# Minibinder variants against the ferric uptake regulation protein

A lone arginine, set on a β-strand near a helix rich in nonpolar side chains, marks this site on the ferric uptake regulation protein. The binder is a 76-residue miniprotein with three strands and a helix. All structures and binding outcomes here are computed, not measured.

Target sequence: MHAHDHHEHHGNDLTKAAQATLEKSGEQWTTMRERVFEALAGFDKPASAYDIAEAVSRAEGRRVAANSVYRILDLFVGANLARRVESANAYMANTHPDCLHDCIFLVCDNCGQTTHIDDDSITRTVRAAAKDMGFSPERPVIEVRGKCADCD

Starting binder: GPSDAAIVVKPIRFRNPWNGGRLTPAFLALAVFRDPRTGKMEIRVKLVVVPKGSKPADVRAEALRSVRAMVRRAMQ

Modelled complex:
Amino acid sequence: MHAHDHHEHHGNDLTKAAQATLEKSGEQWTTMRERVFEALAGFDKPASAYDIAEAVSRAEGRRVAANSVYRILDLFVGANLARRVESANAYMANTHPDCLHDCIFLVCDNCGQTTHIDDDSITRTVRAAAKDMGFSPERPVIEVRGKCADCD
Amino acid sequence: GPSDAAIVVKPIRFRNPWNGGRLTPAFLALAVFRDPRTGKMEIRVKLVVVPKGSKPADVRAEALRSVRAMVRRAMQ
């Protein structure tokens, strides 16, 4: 039995999946929103709104206001196209925008490297503890702080 | 405010891909609070790995501080 079926998207396929997901949520897929998503998806570790604005500005050949990028990133988080990595005050593209599984991020305290995992023991413990506290989480955000193999 | 959050810290072990899949001890800190902007109940979760040679009590305290910081940011 497959415990779950992860459908990861990369490159142009990811952008198309994000577009479909955003439009399904009732939002328009504008040129600027596409640029921000492509910049976000180009980072292999969590990126700040500043890092993303710089990448968008380079791609556009002009200065793009950080406030516009910040608002678009928050829109993406609300639409499950991005995840906020709270410990780094940063964002990461969701490579599973059509999947509602619990997401666990391993975040390196030293270099910021981020690895997405599934782990039944973490998920089960979080949901059990939340239930004991009278809360039924739909999509908990789980961050695991530590040092990656390169920094250990 | 942050004092309105219910917080629990639990010891846990998990398979850590960063160390070759070895079972790794950690502290899981969980906070449940009401988001003042939406009125909805929210959860924030931090898991902090216990490094070799560290004092577990210090790591537990760090996990607690970390989840409290997340709640403060969420409530601002």

Mutations always refer to the binder. Each variant is compared with the parent sequence, meaning the best design up to that point.

## P17L

Swapped into the parent sequence, P17L impairs predicted binding. Leucine replaces a conformationally restricted proline in a binder loop. Neither version can be placed reliably on the target, so contacts cannot explain the result, and proline stays.

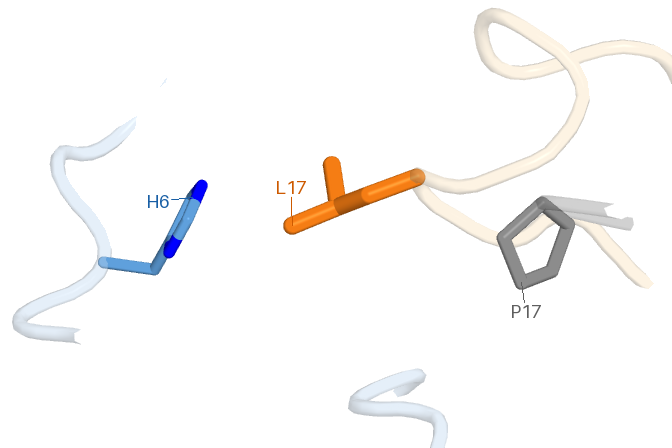
P17L near target His6, with the parent overlaid on the variant's pose, the old side chain gray, the new one orange and target residues blue. The close-ups each come from a single predicted structure, whose polar contacts are dashed; a bond that most other predictions lack is treated as absent in the text.

## V45L+R73A

Against the parent sequence, V45L+R73A is predicted to bind more weakly. The mutations enlarge a side chain on binder strand 3 and remove a positive charge from its helix. The binding mode remains uncertain, leaving no structural explanation, and neither is kept.

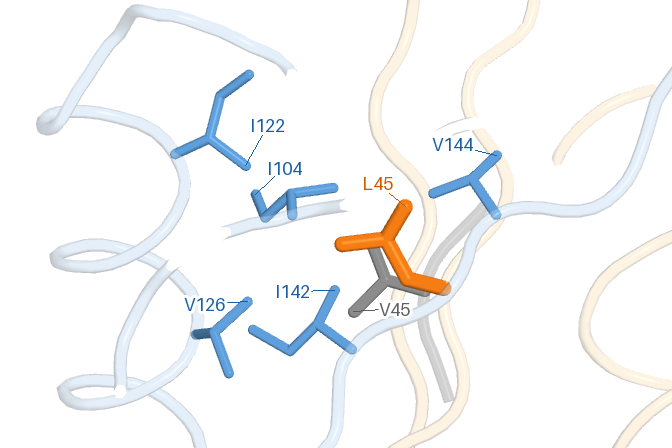
V45L near target Ile122, Val126, Ile142 and Val144.

## L47M

With L47M, modelled binding rises sharply. The previously unsettled binder now has a defined position: its Met47, on strand 3, rests against target Ile122 and Val144 and forms backbone hydrogen bonds with target Glu143 and Arg145. Leucine has the same backbone groups, so the likely difference is that flexible, unbranched methionine fits the nonpolar surface while letting the strands pair. This variant becomes the parent sequence.

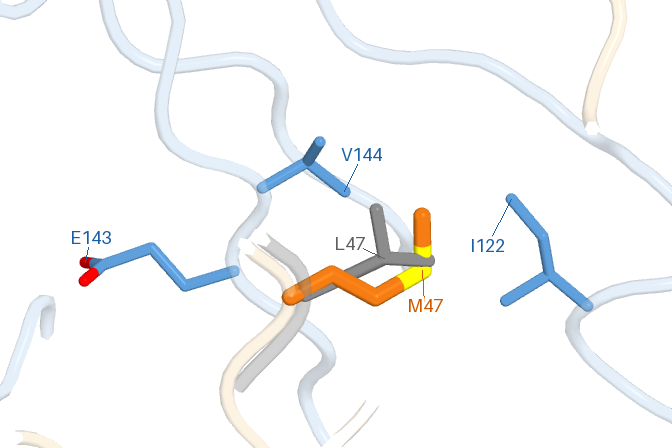
L47M beside target Ile122, Glu143 and Val144.

## I7L+W18K+V32Y

For the binder carrying I7L+W18K+V32Y, predicted association is strongly disfavored, and no dependable complex emerges. In the parent, loop residue Trp18 lies against target Leu106, Val107, Cys108, Lys147 and Cys148 and hydrogen-bonds to Thr115. Binder Val32 meets target Met133 and Phe135, while binder Ile7 only grazes that methionine. Losing the broad indole ring is a plausible cause, though tyrosine could also crowd its site. All three mutations are dropped.

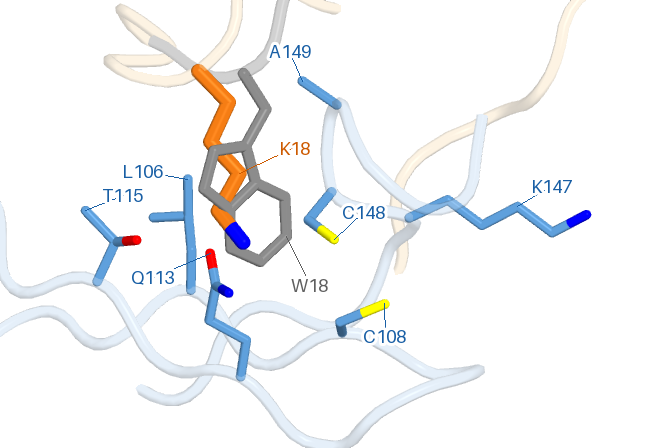
W18K overlaid on the parent's pose, near target Leu106, Cys108, Thr115 and Lys147.

## L28Y+V45I

Introduced into the parent sequence, L28Y+V45I severely impairs computed binding and leaves the placement uncertain. Binder Leu28 and Val45, on strands 2 and 3, both contact target Val126 in the parent, and Val45 also reaches target Ile142. This patch may lack room for larger side chains, but the two effects cannot be separated. The parent stands.

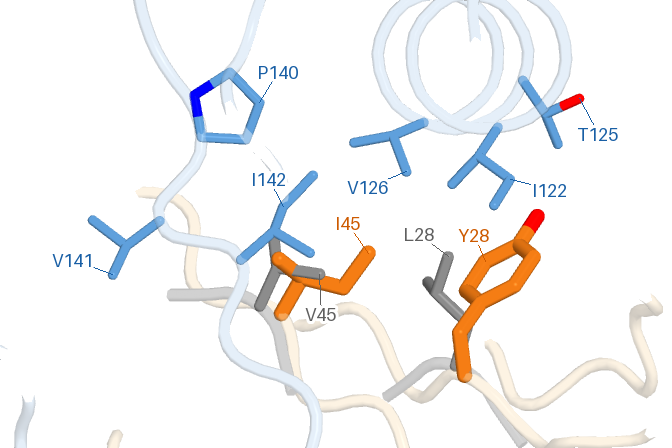
L28Y and V45I around target Thr125, Val126 and Ile142.

## K10L

The K10L variant is predicted to bind far more weakly than the parent sequence. Lys10, on binder strand 1, lies against target Ala129, whereas leucine only skims Thr125 and Ala129. Binder Leu30 also trades target Ala130 and Met133 for Ala129. Poorer seating on the target helix may outweigh new contacts from binder Leu28 and Val49, and lysine is retained.

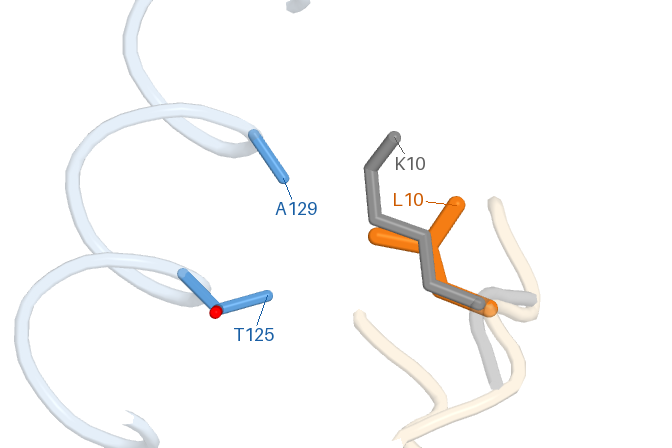
K10L beside target Thr125 and Ala129.

## A6Y+V45L+M47L

With A6Y+V45L+M47L, modelled binding drops steeply and the binder loses its defined position. In the parent, Ala6 just brushes target Met133, while binder Val45 and Met47 cover target Val126, Ile142, Ile122 and Val144. Returning to Leu47 could explain the loss by itself, given the L47M result, although the other mutations may contribute. None is kept.

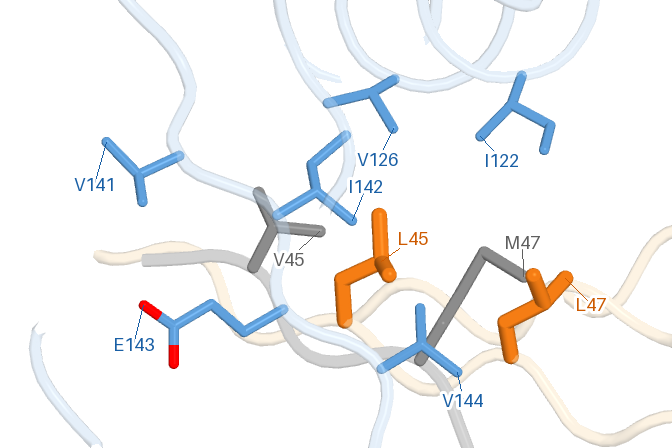
M47L and V45L among target Ile122, Val126, Ile142 and Val144.

## R44N+M47H

For R44N+M47H, computed association is heavily disfavored relative to the parent sequence, with no reliable docking. Binder Arg44 has no lasting target contact, so suspicion falls on His47, whose rigid, polar ring probably suits target Ile122 and Val144 less well than methionine does. The parent is unchanged.

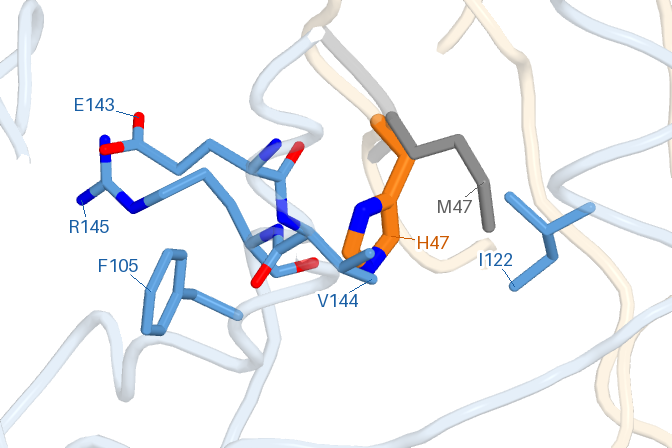
M47H overlaid on the parent's pose, near target Ile122, Glu143, Val144 and Arg145.

## R13S+E62D

Swapped into the parent sequence, R13S+E62D boosts predicted binding. On the binder helix, Glu62 has no steady target partner, but Asp62 forms a salt bridge with target Arg145, perhaps because the shorter side chain positions its charge better. Binder residue 13 only grazes target Ser121 in either form. The bridge is the likelier explanation, though it is not tested alone, and both mutations carry forward.

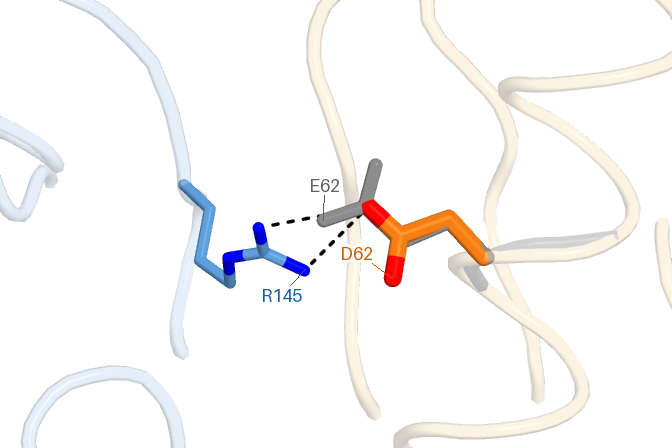
E62D beside target Arg145.

## I12H+K46V

The I12H+K46V variant and the parent sequence are predicted to bind about equally. On binder strand 1, His12 keeps isoleucine's contacts with target Ile122 and Thr125 and adds hydrogen bonds to Ser121 and Thr125. On strand 3, Val46 still touches target Arg145 but gives up lysine's salt bridge to Glu143. Elsewhere, binder Arg44 and Arg73 engage target Glu86, while binder Ser66 loses its hydrogen bond to target Arg145. Gains and losses may cancel, and the parent stays.

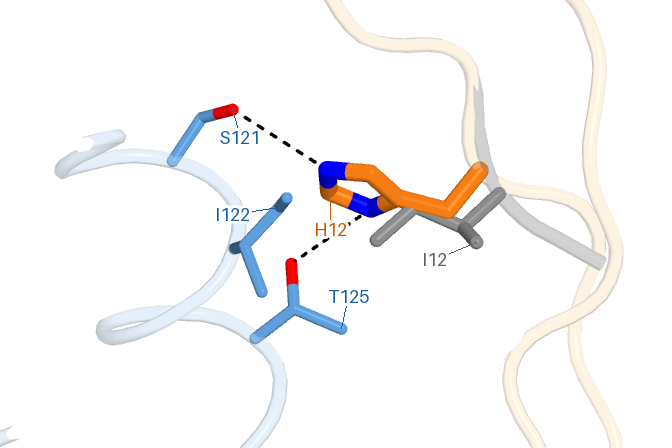
I12H beside target Ser121, Ile122 and Thr125.

## P25D+M41Q+M75Q

With P25D+M41Q+M75Q, modelled binding falls sharply. Binder positions 25 and 75 make no persistent target contact before or after, and position 41 meets target Phe135 in both forms. Polar glutamine may be a poorer partner for that ring, but the contacts do not explain so large a loss. The variant is set aside.

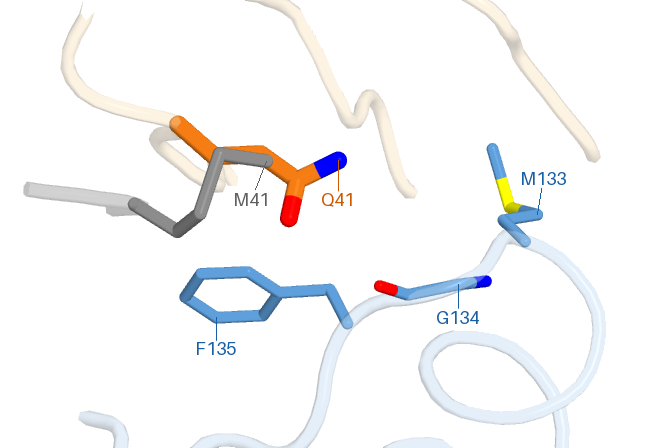
M41Q near target Met133, Gly134 and Phe135.

## V49Y

For the binder carrying V49Y, predicted association is strongly disfavored, and its placement becomes unclear. Val49, on binder strand 3, pairs its backbone with target Arg145 and sits against Gly146. A bulky ring probably cannot fit so close to the target backbone without disturbing the pairing. Valine stays.

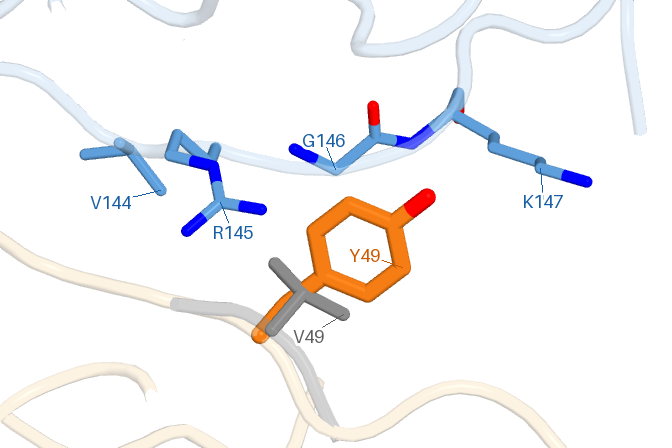
V49Y overlaid on the parent's pose, along target Val144, Arg145, Gly146 and Lys147.

## I12Q+I43L

Placed in the parent sequence, I12Q+I43L improves computed binding. Binder Gln12 preserves the contacts with target Ile122 and Thr125 and adds hydrogen bonds to Ser121 and Thr125, a natural role for an amide beside hydroxyl groups. On strand 3, Leu43 keeps target Phe135 and Pro137 and also reaches Ala130. Binder Arg73 gains a salt bridge to target Glu86. Either mutation may be responsible, and both carry forward.

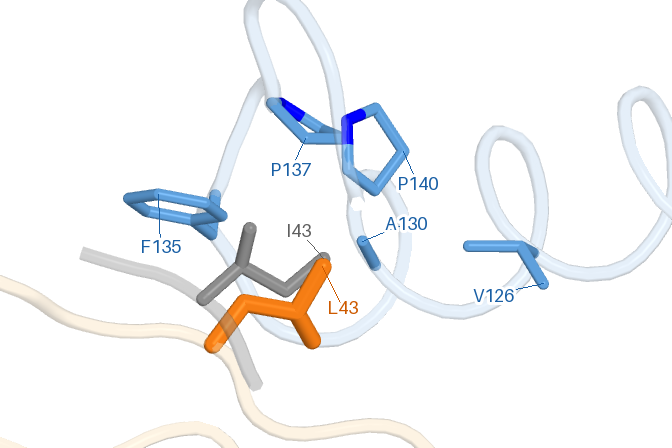
I43L among target Ala130, Phe135, Pro137 and Pro140.

## N19K+L30V+P51E

Compared with the parent sequence, N19K+L30V+P51E is expected to bind more tightly. Two binder loop positions acquire partners: Lys19 forms a salt bridge with target Asp152, and Glu51 hydrogen-bonds to the backbone of target Lys147, despite lying near the like charge of Asp152. On strand 2, the smaller Val30 keeps target Val126 and Ala129 and adds Met133. The credit cannot be divided, and all three join the parent sequence.

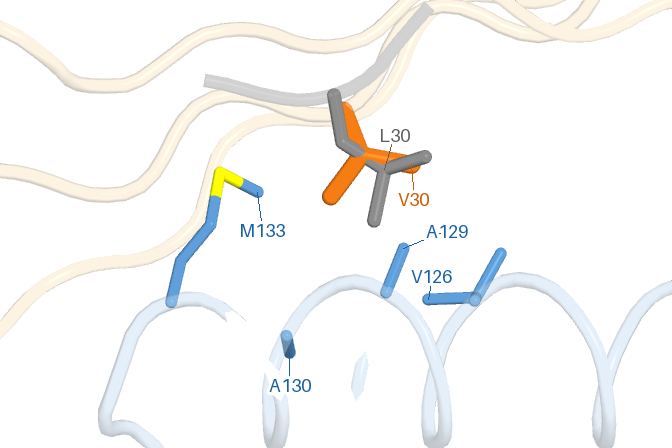
L30V facing target Val126, Ala129, Ala130 and Met133.

## V32I+K46R+V49L

With V32I+K46R+V49L, modelled binding drops. Binder Ile32 meets the same target residues as valine: Ala130, Met133 and Phe135. Binder Arg46 keeps the bridge to target Glu143 but brings its positive charge close to Arg145. Binder Leu49 retains the backbone pairing and adds target Val144. Repulsion or crowding may account for the decline, as may small contact losses at binder Ala6, Gln12 and Pro17. The parent is retained.

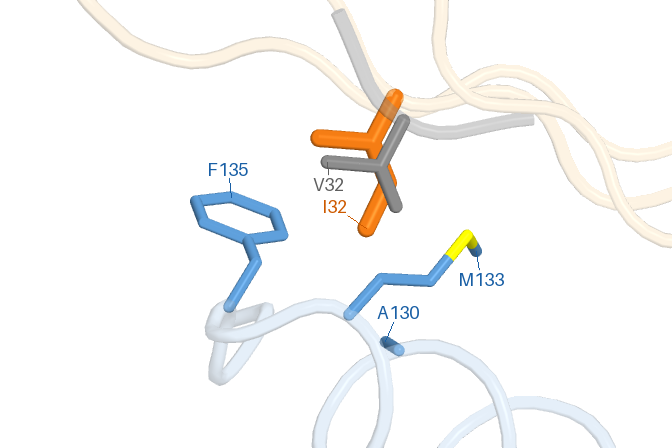
V32I beside target Ala130, Met133 and Phe135.

## F14K+M41F+E51K

For F14K+M41F+E51K, predicted association is far less favorable, and the complex is no longer well defined. In the parent, Phe14 on strand 1 nestles among target Leu106, Ile117, Ile122 and Val144, where burying a lysine would probably be costly. M41F also stiffens the side chain against target Phe135, and E51K puts a positive charge near target Lys147. Their separate effects are unknown, and none is kept.

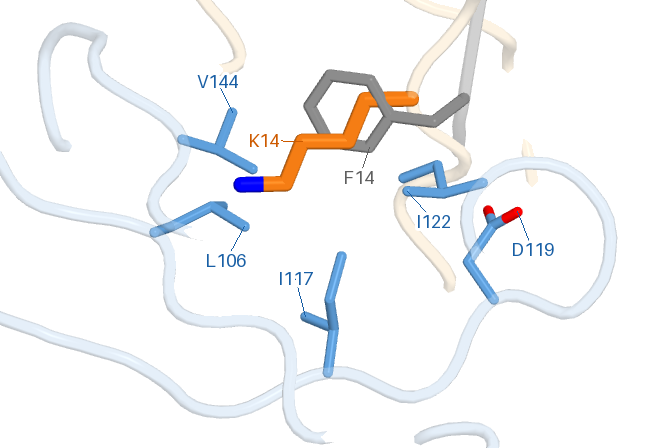
F14K overlaid on the parent's pose, among target Leu106, Ile117, Ile122 and Val144.

## The resulting design

The best design overall carries I12Q+R13S+N19K+L30V+I43L+L47M+P51E+E62D. It has a confidently modelled interface and far better predicted binding than the start.

Final sequence: GPSDAAIVVKPQSFRNPWKGGRLTPAFLAVAVFRDPRTGKMELRVKMVVVEKGSKPADVRADALRSVRAMVRRAMQ

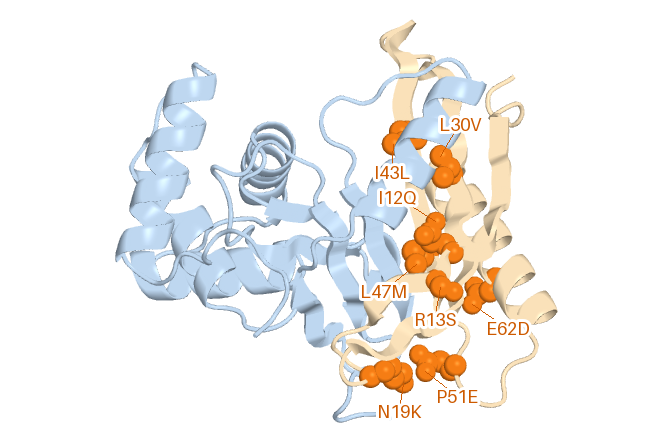
The whole final complex, with the target pale blue, the binder pale orange and side chains that differ from the start as orange spheres.

## What the target wants

The predictions favor a binder strand that pairs with target Glu143 and Arg145, with flexible methionine at binder position 47 and compact valine at 49. Single mutations support both choices, as well as Lys10 over leucine.

Evidence for the rest comes mainly from contacts and combined mutations. Favored binders place aromatic Phe14 and Trp18 on the surface around target Leu106, and aliphatic side chains at 28, 30, 32, 41, 43 and 45 along the stretch from target Val126 to Ile142. Polar partners surround this core: binder Gln12 for target Ser121 and Thr125, Lys46 for target Glu143, Asp62 and Ser66 for target Arg145, Glu51 for the backbone of target Lys147, and Lys19 for target Asp152.

The predictions argue against leucine at binder position 47 and tyrosine at 49. Less certainly, they disfavor histidine at 47, extra bulk at 28, 32 or 45, and lysine in place of either aromatic anchor.